A glutamine near the end of a helix, the second of a pair flanked by phenylalanine and tyrosine, is a landmark on the Myb-like domain of the negative RAS protein regulator from Saccharomyces cerevisiae. Its amide can both give and accept hydrogen bonds, while the neighbouring rings offer nonpolar surface. This domain was the target for an antibody Fv.

Target sequence: SARQIRKKWKEPEDIAFITTIMNNSQLLTFVEYFKPMKNFWKKISKILFQQYGYERNSRQCHDRFKVLY

Starting design: VH: QVQLVESGGGVVQPGRSLRLSCAASGFTFSDYRVHWVRQAPGKGLEWVAVIWPDGNKKYSVDSVKGRFTISRDNSKNTLFLQMNSLRAEDTAVYYCAKTIRGGGPMVTLDVWGQGTTVTVSS VL: QSVLTQPPSVSAAPGQKVTISCSGSSSNSGFSLVSWYQQLPGTAPKLLIYDNNKRPSGIPDRFSGSKSGTSTTLGITGLQTGDEADYYCGTPSEDIPGIVFGGGTKLTVL

Predicted complex (target, then binder):
């Protein structure tokens, strides 16, 4: 594949991400088990794309969550 | 102060082309996604296209794909819609609009132009 | 592409309250951020509500938005004759970063 360039998370994207998590917090009922449901991060990824146009897959979303929290 | 002004509408025959312009002022145009939204006579709003701040991403509704091209010139604070192969169903008032924040949700169109009218008829 | 359903018309007397519903059918309808637009006769649309329930500067608090599941509601209290307009909800498109508008609701103030 083409050379992979890591795309940094800029402040507007982080705000959109945090807002998306907050608006969907009811889906985090199992977070206390140290492993959010895989479907949760898939949903967040889809919402980020649909609402904001940010292209982040579920793994990227999960990894960013670990950085911010 | 924050203003969007459309121009370039007119009456044309089917199959012809038109180029719409939207002049922006009062804000940093290059920070914002901008959209075209149209409204056929007596009908509701229909989203047409969006372009990212740097012009590298564009999306449009399926009914205009391949015929309409959205573009922007940030040095002139201007948004464009090139409309080729026009059809009667493209008859509408065309609005340009911007999001409330540069990084905000797509559905937050806070400033709209007055619209420019495109009529496609034989 | 999702469909947003709004009643075609609603009416109420000056000073009264009216609600306008907006219902989606997409798998993400319950999680989508919704905006509302007012279009006065002969004018461009104006943003009334964004992020489900937030008002832009200059929009009076008699306009409110709420969201429950897949259903979103615009509320208008203290109706004035100047509120006669078409009202549209909007949500993100399902497959691309675009916008789906509802069909619009004509508000008549009697």
């Amino acid at each position: 594949s083409a050379r992979q360039i890591r795309k940094k998370w800029k402040e507007p994207e982080d705000i959109a991400f945090i807002t998306t998590i907050m608006n969907n917090s009811q889906l985090l009922t199992f977070v206390e088990y140290f492993k959010p449901m895989k479907n949760f991060w898939k949903k967040i990824s889809k919402i980020l794309f649909q609402q904001y146009g940010y292209e982040r897959n579920s793994r990227q979303c999960h990894d960013r969550f670990k950085v911010l929290y | 102060q924050v203003q969007l002004v459309e121009s370039g509408g007119g009456v044309v025959q089917p199959g012809r082309s038109l180029r719409l312009s939207c002049a922006a002022s009062g804000f940093t145009f290059s920070d914002y996604r901008v959209h075209w939204v149209r409204q056929a006579p007596g009908k509701g709003l229909e989203w047409v296209a969006v372009i990212w701040p740097d012009g590298n991403k564009k999306y449009s509704v399926d009914s205009v794909k391949g015929r309409f091209t959205i573009s922007r010139d940030n040095s002139k604070n201007t948004l464009f819609l090139q409309m080729n192969s026009l059809r009667a169903e493209d008859t509408a008032v065309y609005y340009c609009a911007k999001t409330i924040r540069g990084g905000g949700p797509m559905v937050t169109l806070d400033v709209w132009g007055q619209g420019t009218t495109v009529t496609v008829s034989s | 592409q999702s469909v947003l359903t709004q009643p075609p018309s609603v009416s109420a007397a000056p000073g009264q309250k009216v609600t306008i519903s907006c219902s989606g059918s997409s798998s993400n309808s319950g999680f989508s951020l919704v905006s509302w637009y007012q279009q006065l006769p002969g004018t461009a649309p104006k943003l009334l509500i964004y992020d489900n329930n937030k008002r832009p500067s200059g929009i009076p608090d008699r306009f409110s938005g709420s969201k429950s599941g897949t259903s979103t509601t615009l509320g208008i209290t203290g109706l004035q004759t100047g509120d006669e307009a078409d009202y549209y909800c909007g949500t993100p498109s399902e497959d691309i970063p675009g916008i789906v508008f509802g069909g619009g609701t004509k508000l008549t103030v009697l």

All structures and binding effects described here were computed, and none was measured. Numbering is sequential along each chain, not by an antibody scheme. Antibody residues are marked heavy or light, and the rest belong to the target. Each trial was made on the baseline, meaning the best design so far, and compared with it. The first baseline, the starting design, had no reliably predicted position on the target.

## Trial 1: heavy 104, light 31 and 92

Heavy G104→S, light F31→R and light P92→M together scored below the baseline. They added a hydroxyl to CDR-H3, exchanged a ring for a positive charge in CDR-L1 and removed a backbone constraint from CDR-L3. Neither design could be placed with confidence, so no contacts explained the decline.

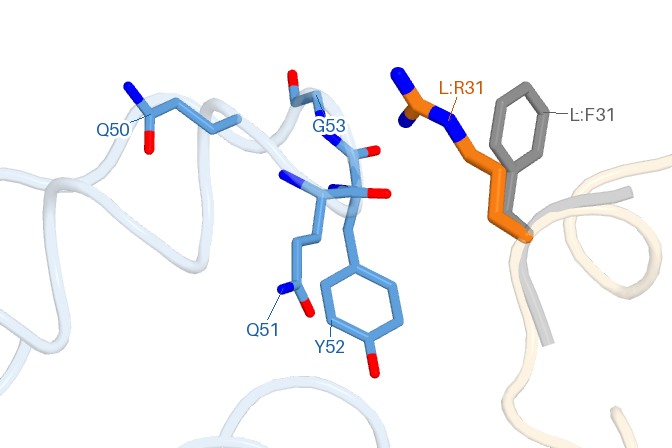
Light F31→R near target Q50, Q51, Y52 and G53, with the old binder laid onto the new pose, the old side chain gray, the new one orange and target residues blue. In every panel, a dashed line is a polar contact in that particular model; the text goes by what most predictions agree on, which may be fewer bonds.

## Trial 2: light 31

Light F31→R alone was also predicted to be harmful. The binding geometry remained uncertain, but replacing this aromatic ring with a flexible, charged side chain was evidently unfavorable without the other two substitutions.

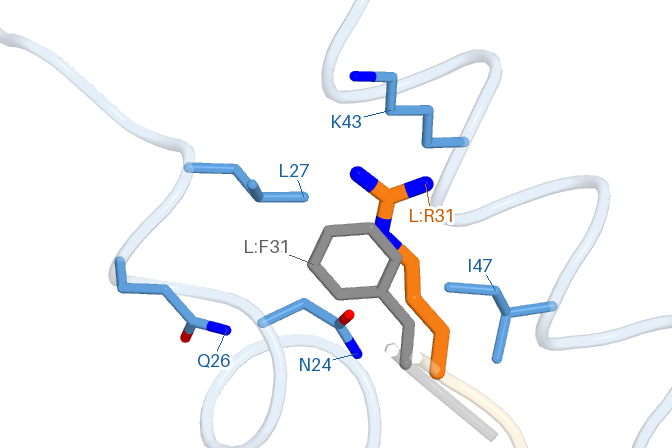
Light F31→R with target N24, Q26, L27, K43 and I47.

## Trial 3: light 32

Light S32→K slightly improved predicted binding and became the baseline. The antibody now had a credible position, with the CDR-L1 lysine grazing target I47, Q50 and Q51. Its greater length may have let it reach a helix surface that serine could not, although such faint contacts were only a partial explanation.

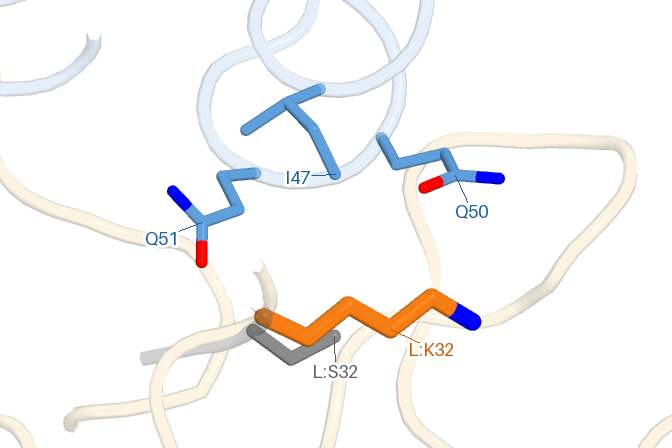
Light S32→K beside target I47, Q50 and Q51.

## Trial 4: heavy 57, light 33 and 92

The combination of heavy K57→S, light L33→Q and light P92→K was expected to hurt and was dropped. Heavy K57 had hydrogen-bonded to the backbone of target G53. Light L33 had rested against Q51 and bonded to it through its own backbone, while light P92 lay against Q50 and Q51. The variant had no dependable placement, perhaps because it shortened a donor and made two nonpolar contacts polar at once.

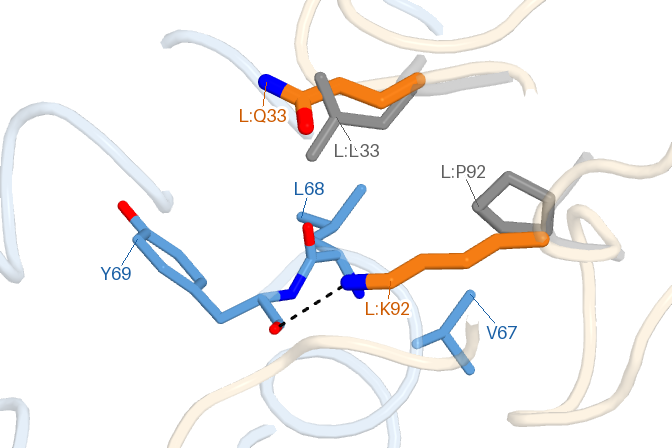
Light P92→K and L33→Q with target V67, L68 and Y69, the old binder overlaid on the new pose.

## Trial 5: heavy 52

Heavy W52→L left predicted binding essentially unchanged, and the baseline kept tryptophan. The CDR-H2 ring had covered target G53, which leucine only brushed, and heavy K57 lost its bond to that residue. In possible compensation, heavy R33 and heavy M106 settled against target Y52, and heavy R33 gained a hydrogen bond to Y54.

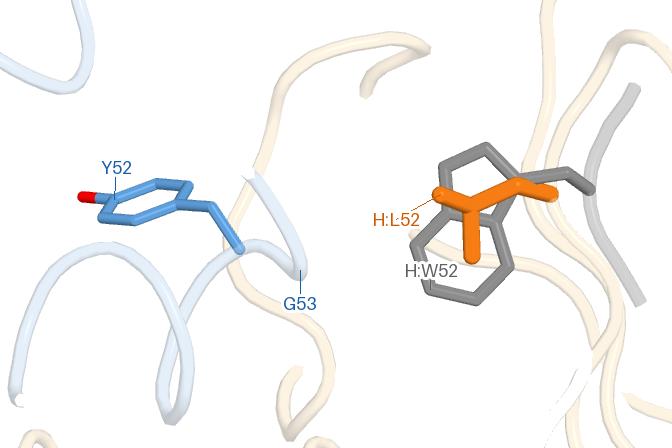
Heavy W52→L next to target Y52 and G53.

## Trial 6: light 28, 32 and 33

Light N28→L, K32→N and L33→S scored about level with the baseline and were not adopted. Light 28 gave up its contact with target I47 and its hydrogen bond to Q50. However, light N32 bonded to Q51, as did the backbone of light F31, and light S33 kept the backbone bond to Q51 without leucine's packing.

Heavy W52 and M106 gained contact with target Y52, but heavy M106 stopped packing against Q51, and heavy R33 and K57 lost their bonds to the target backbone. The gains and losses appeared to cancel.

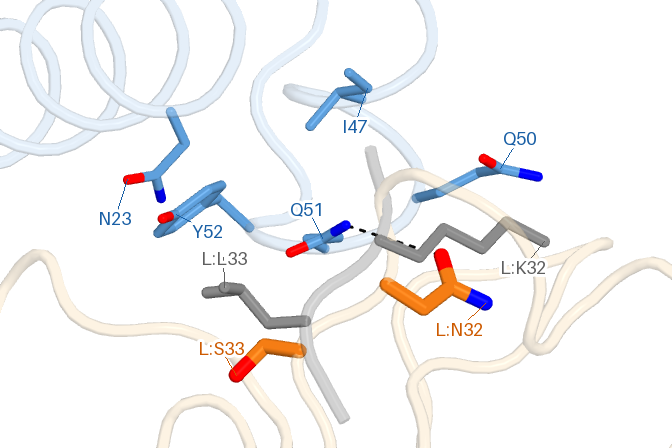
Light L33→S and K32→N among target N23, I47, Q50, Q51 and Y52.

## Trial 7: heavy 104

With heavy G104→L, the antibody was predicted to bind more weakly. The glycine had skimmed target Q51 and Y52, and the leucine variant could not be placed reliably. A branched side chain may have crowded that surface, or CDR-H3 may have needed glycine's backbone freedom.

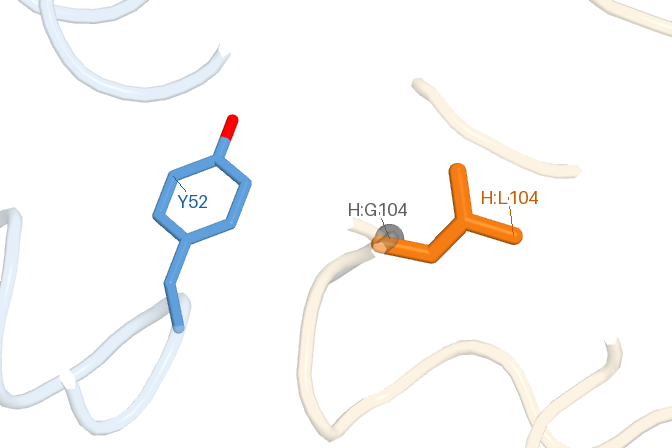
Heavy G104→L beside target Y52.

## Trial 8: light 32

Light K32→Q probably reduced predicted binding, so lysine stayed. Glutamine kept much of the length but removed the charge, and the model no longer settled on a clear arrangement. Lysine's marginal contacts with target I47, Q50 and Q51 included no salt bridge and did little to explain the difference.

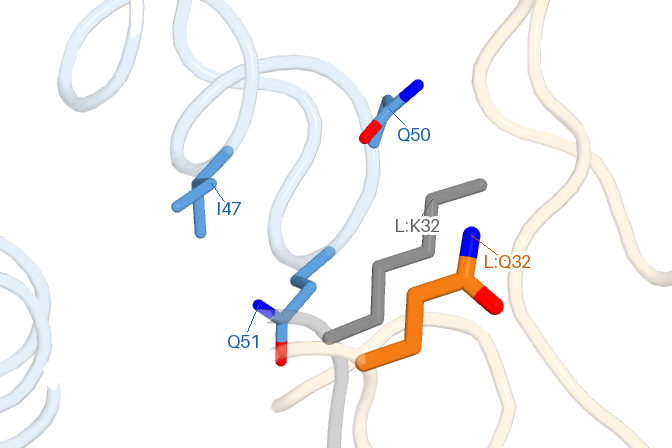
Light K32→Q with target I47, Q50 and Q51.

## Trial 9: heavy 105

Heavy P105→S probably scored below the baseline and was set aside. Proline had leaned on target Y52, whereas the serine variant's position was uncertain. Proline pairs well with aromatic rings and stiffens loops, and serine could have sacrificed either benefit.

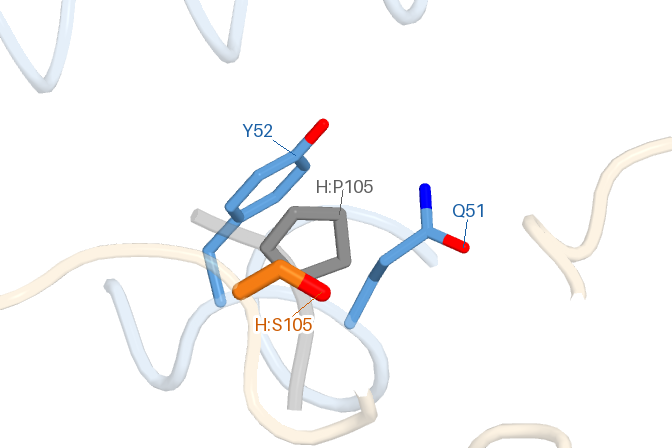
Heavy P105→S near target Q51 and Y52.

## Trial 10: heavy 33, light 31 and 92

Heavy R33→L, light F31→R and light P92→M were jointly predicted to be harmful. Heavy R33 had hydrogen-bonded to the backbone of target Y52, which a leucine side chain cannot do. Light F31 had nestled among target N24, L27, K43 and I47, where arginine might be repelled by the lysine, and light P92 had fitted against Q50 and Q51. No trustworthy arrangement remained, and the three effects could not be separated.

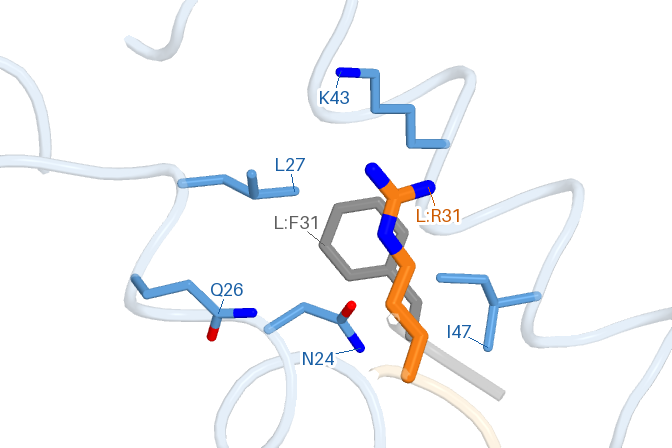
Light F31→R shown with target N24, Q26, L27, K43 and I47.

## Trial 11: heavy 103

Heavy G103→H scored slightly above the baseline and was carried forward. Glycine had made only glancing contact with target Y52 and Y54, while histidine reached P12 on another helix. Setting its flat ring against that proline plausibly widened the interface. Unlike leucine at neighbouring heavy 104, this added bulk was accommodated.

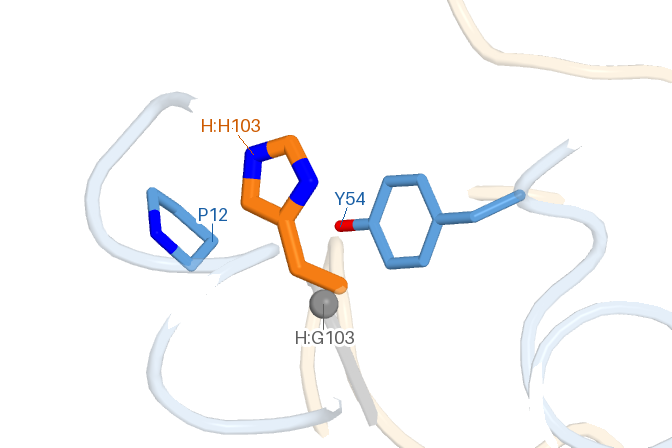
Heavy G103→H with target P12 and Y54.

## Trial 12: heavy 106, light 30 and 31

The design carrying heavy M106→I, light G30→I and light F31→G was predicted to bind more tightly and became the baseline. Heavy I106 preserved methionine's packing against target Q51 and the hydrogen bond between their backbones.

In CDR-L1, the bulk moved back one position. Light I30 pressed against target L27, which glycine had only skirted, while light G31 gave up the ring's packing against N24 and lay loosely by N23, N24 and I47. The new aliphatic pairing was a plausible source of the gain, but no substitution was tested alone.

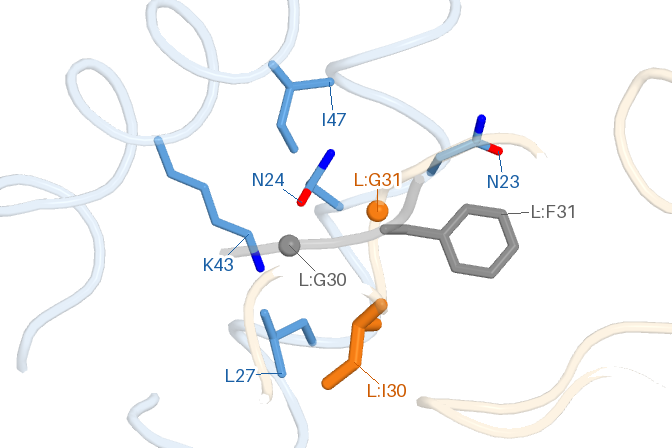
Light F31→G and G30→I near target N23, N24, L27, K43 and I47.

## Trial 13: light 94

Predicted binding was reduced by light E94→Q. The CDR-L3 glutamate had formed a salt bridge with target K46. With the similarly sized but neutral amide, the antibody adopted a different pose, leaving light Q94 at the fringe of T19, N23 and Y52. The charge may have helped select this baseline's orientation, though the shift obscured what the bridge itself was worth.

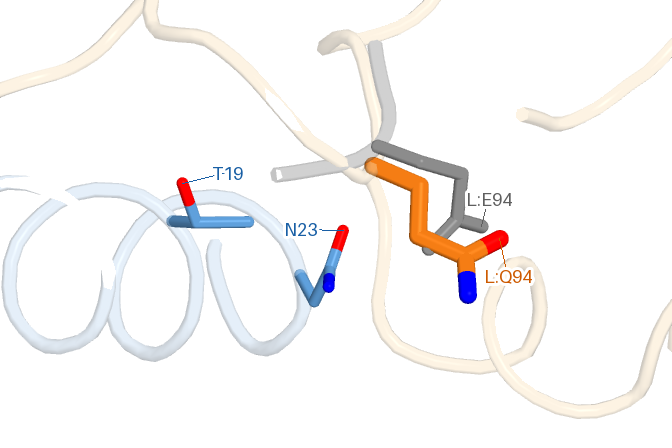
Light E94→Q with target T19 and N23, the old binder superimposed on the new pose.

## Trial 14: heavy 101, light 95 and 96

Heavy R101→G, light D95→G and light I96→V scored below the baseline as a group. Heavy 101 had no lasting target contact in either form. The pose changed, taking the two light residues from the edge of target F49 and Q50 to the edge of I15 and T19. So little direct contact was at stake that altered loop shape or charge seemed a likelier cause.

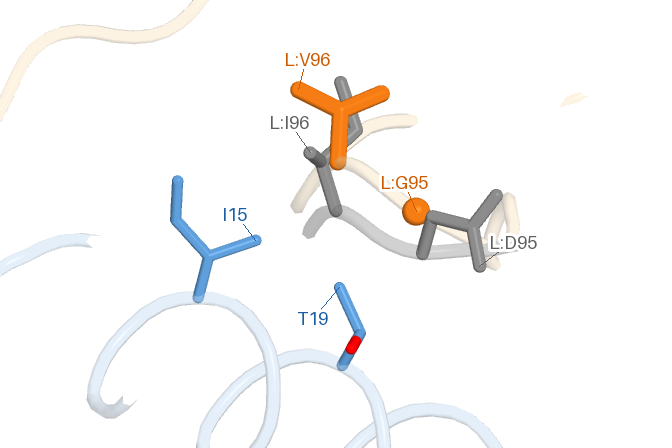
Light D95→G and I96→V near target I15 and T19, with the old binder laid onto the new pose.

## Trial 15: light 97

Light P97→D was expected to hurt badly. Proline had sat against target F49 and G53, and the aspartate variant had no convincing placement. A phenyl ring and a glycine offer little to repay the cost of stripping water from a carboxylate. Losing proline's constraint on CDR-L3 may have added to that penalty.

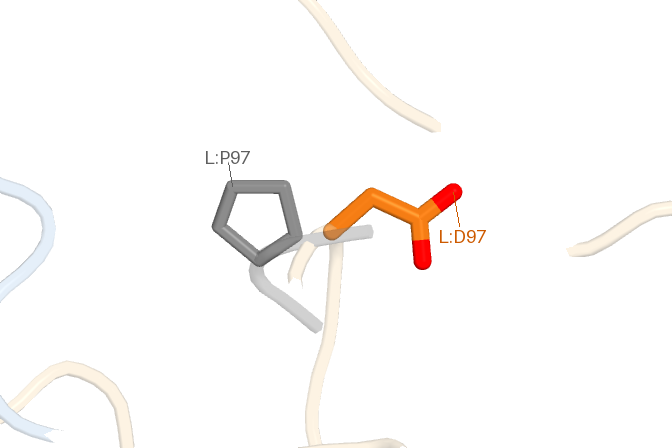
Light P97→D with the old binder overlaid on the new pose and no target residue near enough to draw.

## Trial 16: heavy 107 and light 95

Heavy V107→T with light D95→G was predicted to be helpful, and both entered the baseline. Their own contacts were much as before: heavy 107 had no consistent partner, and light 95 stayed on the margin of target F49 and Q50. Elsewhere, the backbone of light S27 gained a hydrogen bond to K43, and light K32 closed against I47.

The benefit may have come indirectly, through loop adjustment by either substitution. Light E94 lost its salt bridge to target K46, so that bridge was dispensable here.

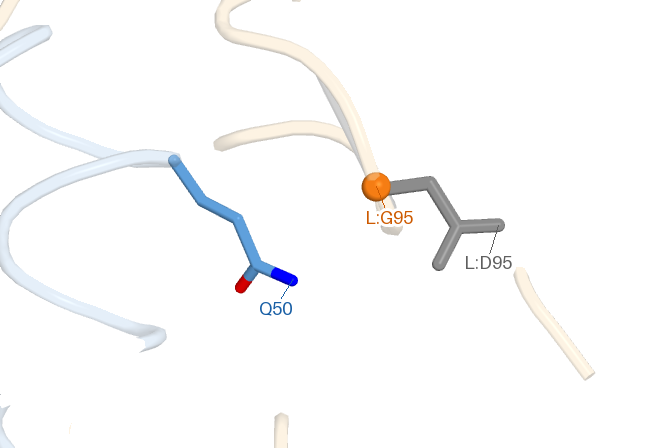
Light D95→G beside target Q50.

## Trial 17: heavy 106

The heavy I106→H variant was predicted to bind more weakly. Isoleucine had held target Q51 through packing and a backbone hydrogen bond, whereas histidine merely grazed T29 in a different pose. Methionine and isoleucine had both supported the Q51 contacts, suggesting that a rigid, polar ring fitted poorly in their place.

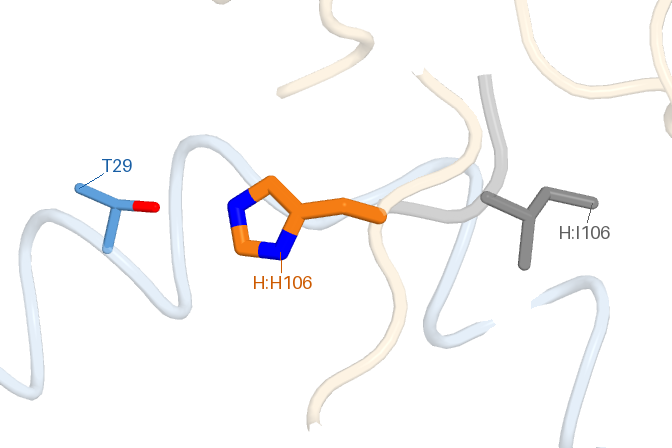
Heavy I106→H with target T29, the old binder superimposed on the new pose.

## Trial 18: heavy 33 and light 96

Heavy R33→Y together with light I96→V reduced predicted binding. Both positions stayed peripheral, the first by target Y52 and the second by F49 and Q50. Heavy K57 traded its bond to the G53 backbone for a salt bridge with E55, and light P97 gained contact with Q50. These changes did not clearly explain the decline, although an exposed salt bridge need not repay a lost backbone bond.

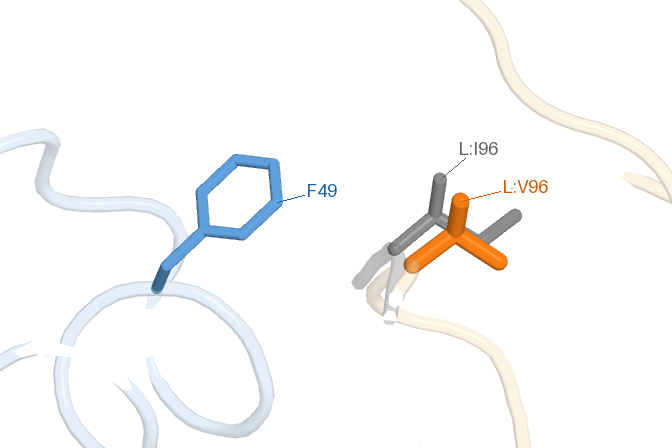
Light I96→V next to target F49.

## Trial 19: heavy 106 and light 94

Heavy I106→K and light E94→L scored far below the baseline. Heavy I106 had gripped target Q51, light E94 had only brushed Q50, and the variant could not be confidently positioned. Placing a charge at a nonpolar packing position may have been costly, but so may removing the glutamate, since a single substitution at each position had already scored lower.

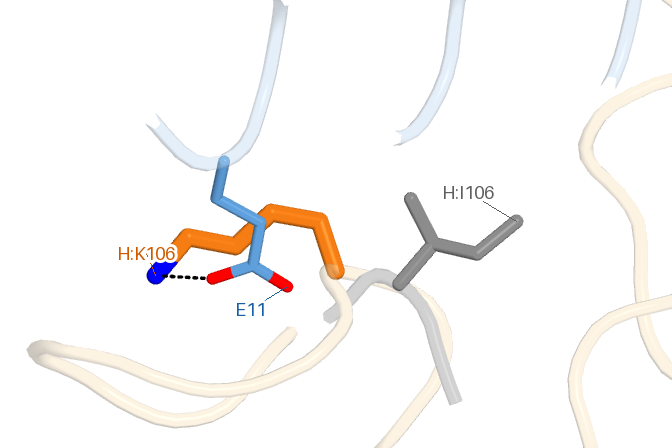
Heavy I106→K with target E11, the old binder laid onto the new pose.

## The resulting design

The best design came from trial 16. It carried heavy G103→H, M106→I and V107→T, with light G30→I, F31→G, S32→K and D95→G. It scored far above the start, and its interface was predicted with moderate confidence.

Final design: VH: QVQLVESGGGVVQPGRSLRLSCAASGFTFSDYRVHWVRQAPGKGLEWVAVIWPDGNKKYSVDSVKGRFTISRDNSKNTLFLQMNSLRAEDTAVYYCAKTIRGHGPITTLDVWGQGTTVTVSS VL: QSVLTQPPSVSAAPGQKVTISCSGSSSNSIGKLVSWYQQLPGTAPKLLIYDNNKRPSGIPDRFSGSKSGTSTTLGITGLQTGDEADYYCGTPSEGIPGIVFGGGTKLTVL

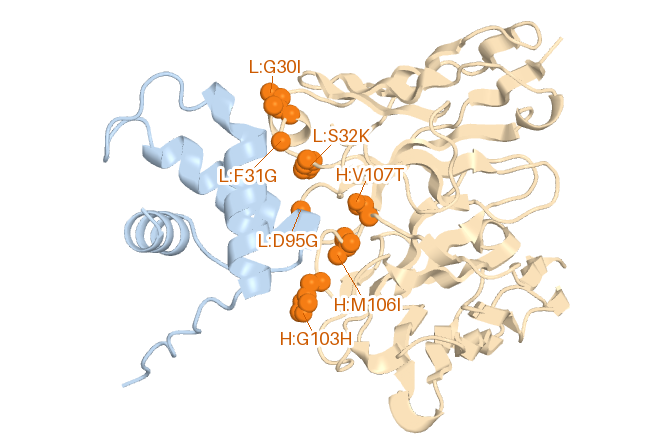
The whole final complex, with the target pale blue, the binder pale orange and side chains that differ from the start as orange spheres.

## What the predictions favored

The predictions favored surrounding target Q51 with nonpolar side chains while the antibody backbone supplied hydrogen bonds. Heavy I106 and light L33 did both, and heavy 106 suited isoleucine or methionine. Prolines covered much of the helix end: heavy P105 against Q51 and Y52, light P92 against Q50 and Q51, and light P97 against F49 and G53.

Around this core, heavy Y59 met target F49, heavy W52 covered G53, and heavy K57 bonded to the G53 backbone. Lysine at light 32, reaching I47 and Q50, and histidine at heavy 103, reaching P12, each brought a slight predicted gain alone. The light S27 backbone added a bond to K43. There was some latitude at heavy 52, which accepted leucine, and at light 28, 32 and 33 when changed together.

The predictions argued against arginine at light 31, leucine at heavy 104, histidine or lysine at heavy 106, and removing the charge at light 94, although that lysine was tested only in combination. They also favored keeping the interface prolines, with the strongest warning against placing aspartate at light 97, beside target F49.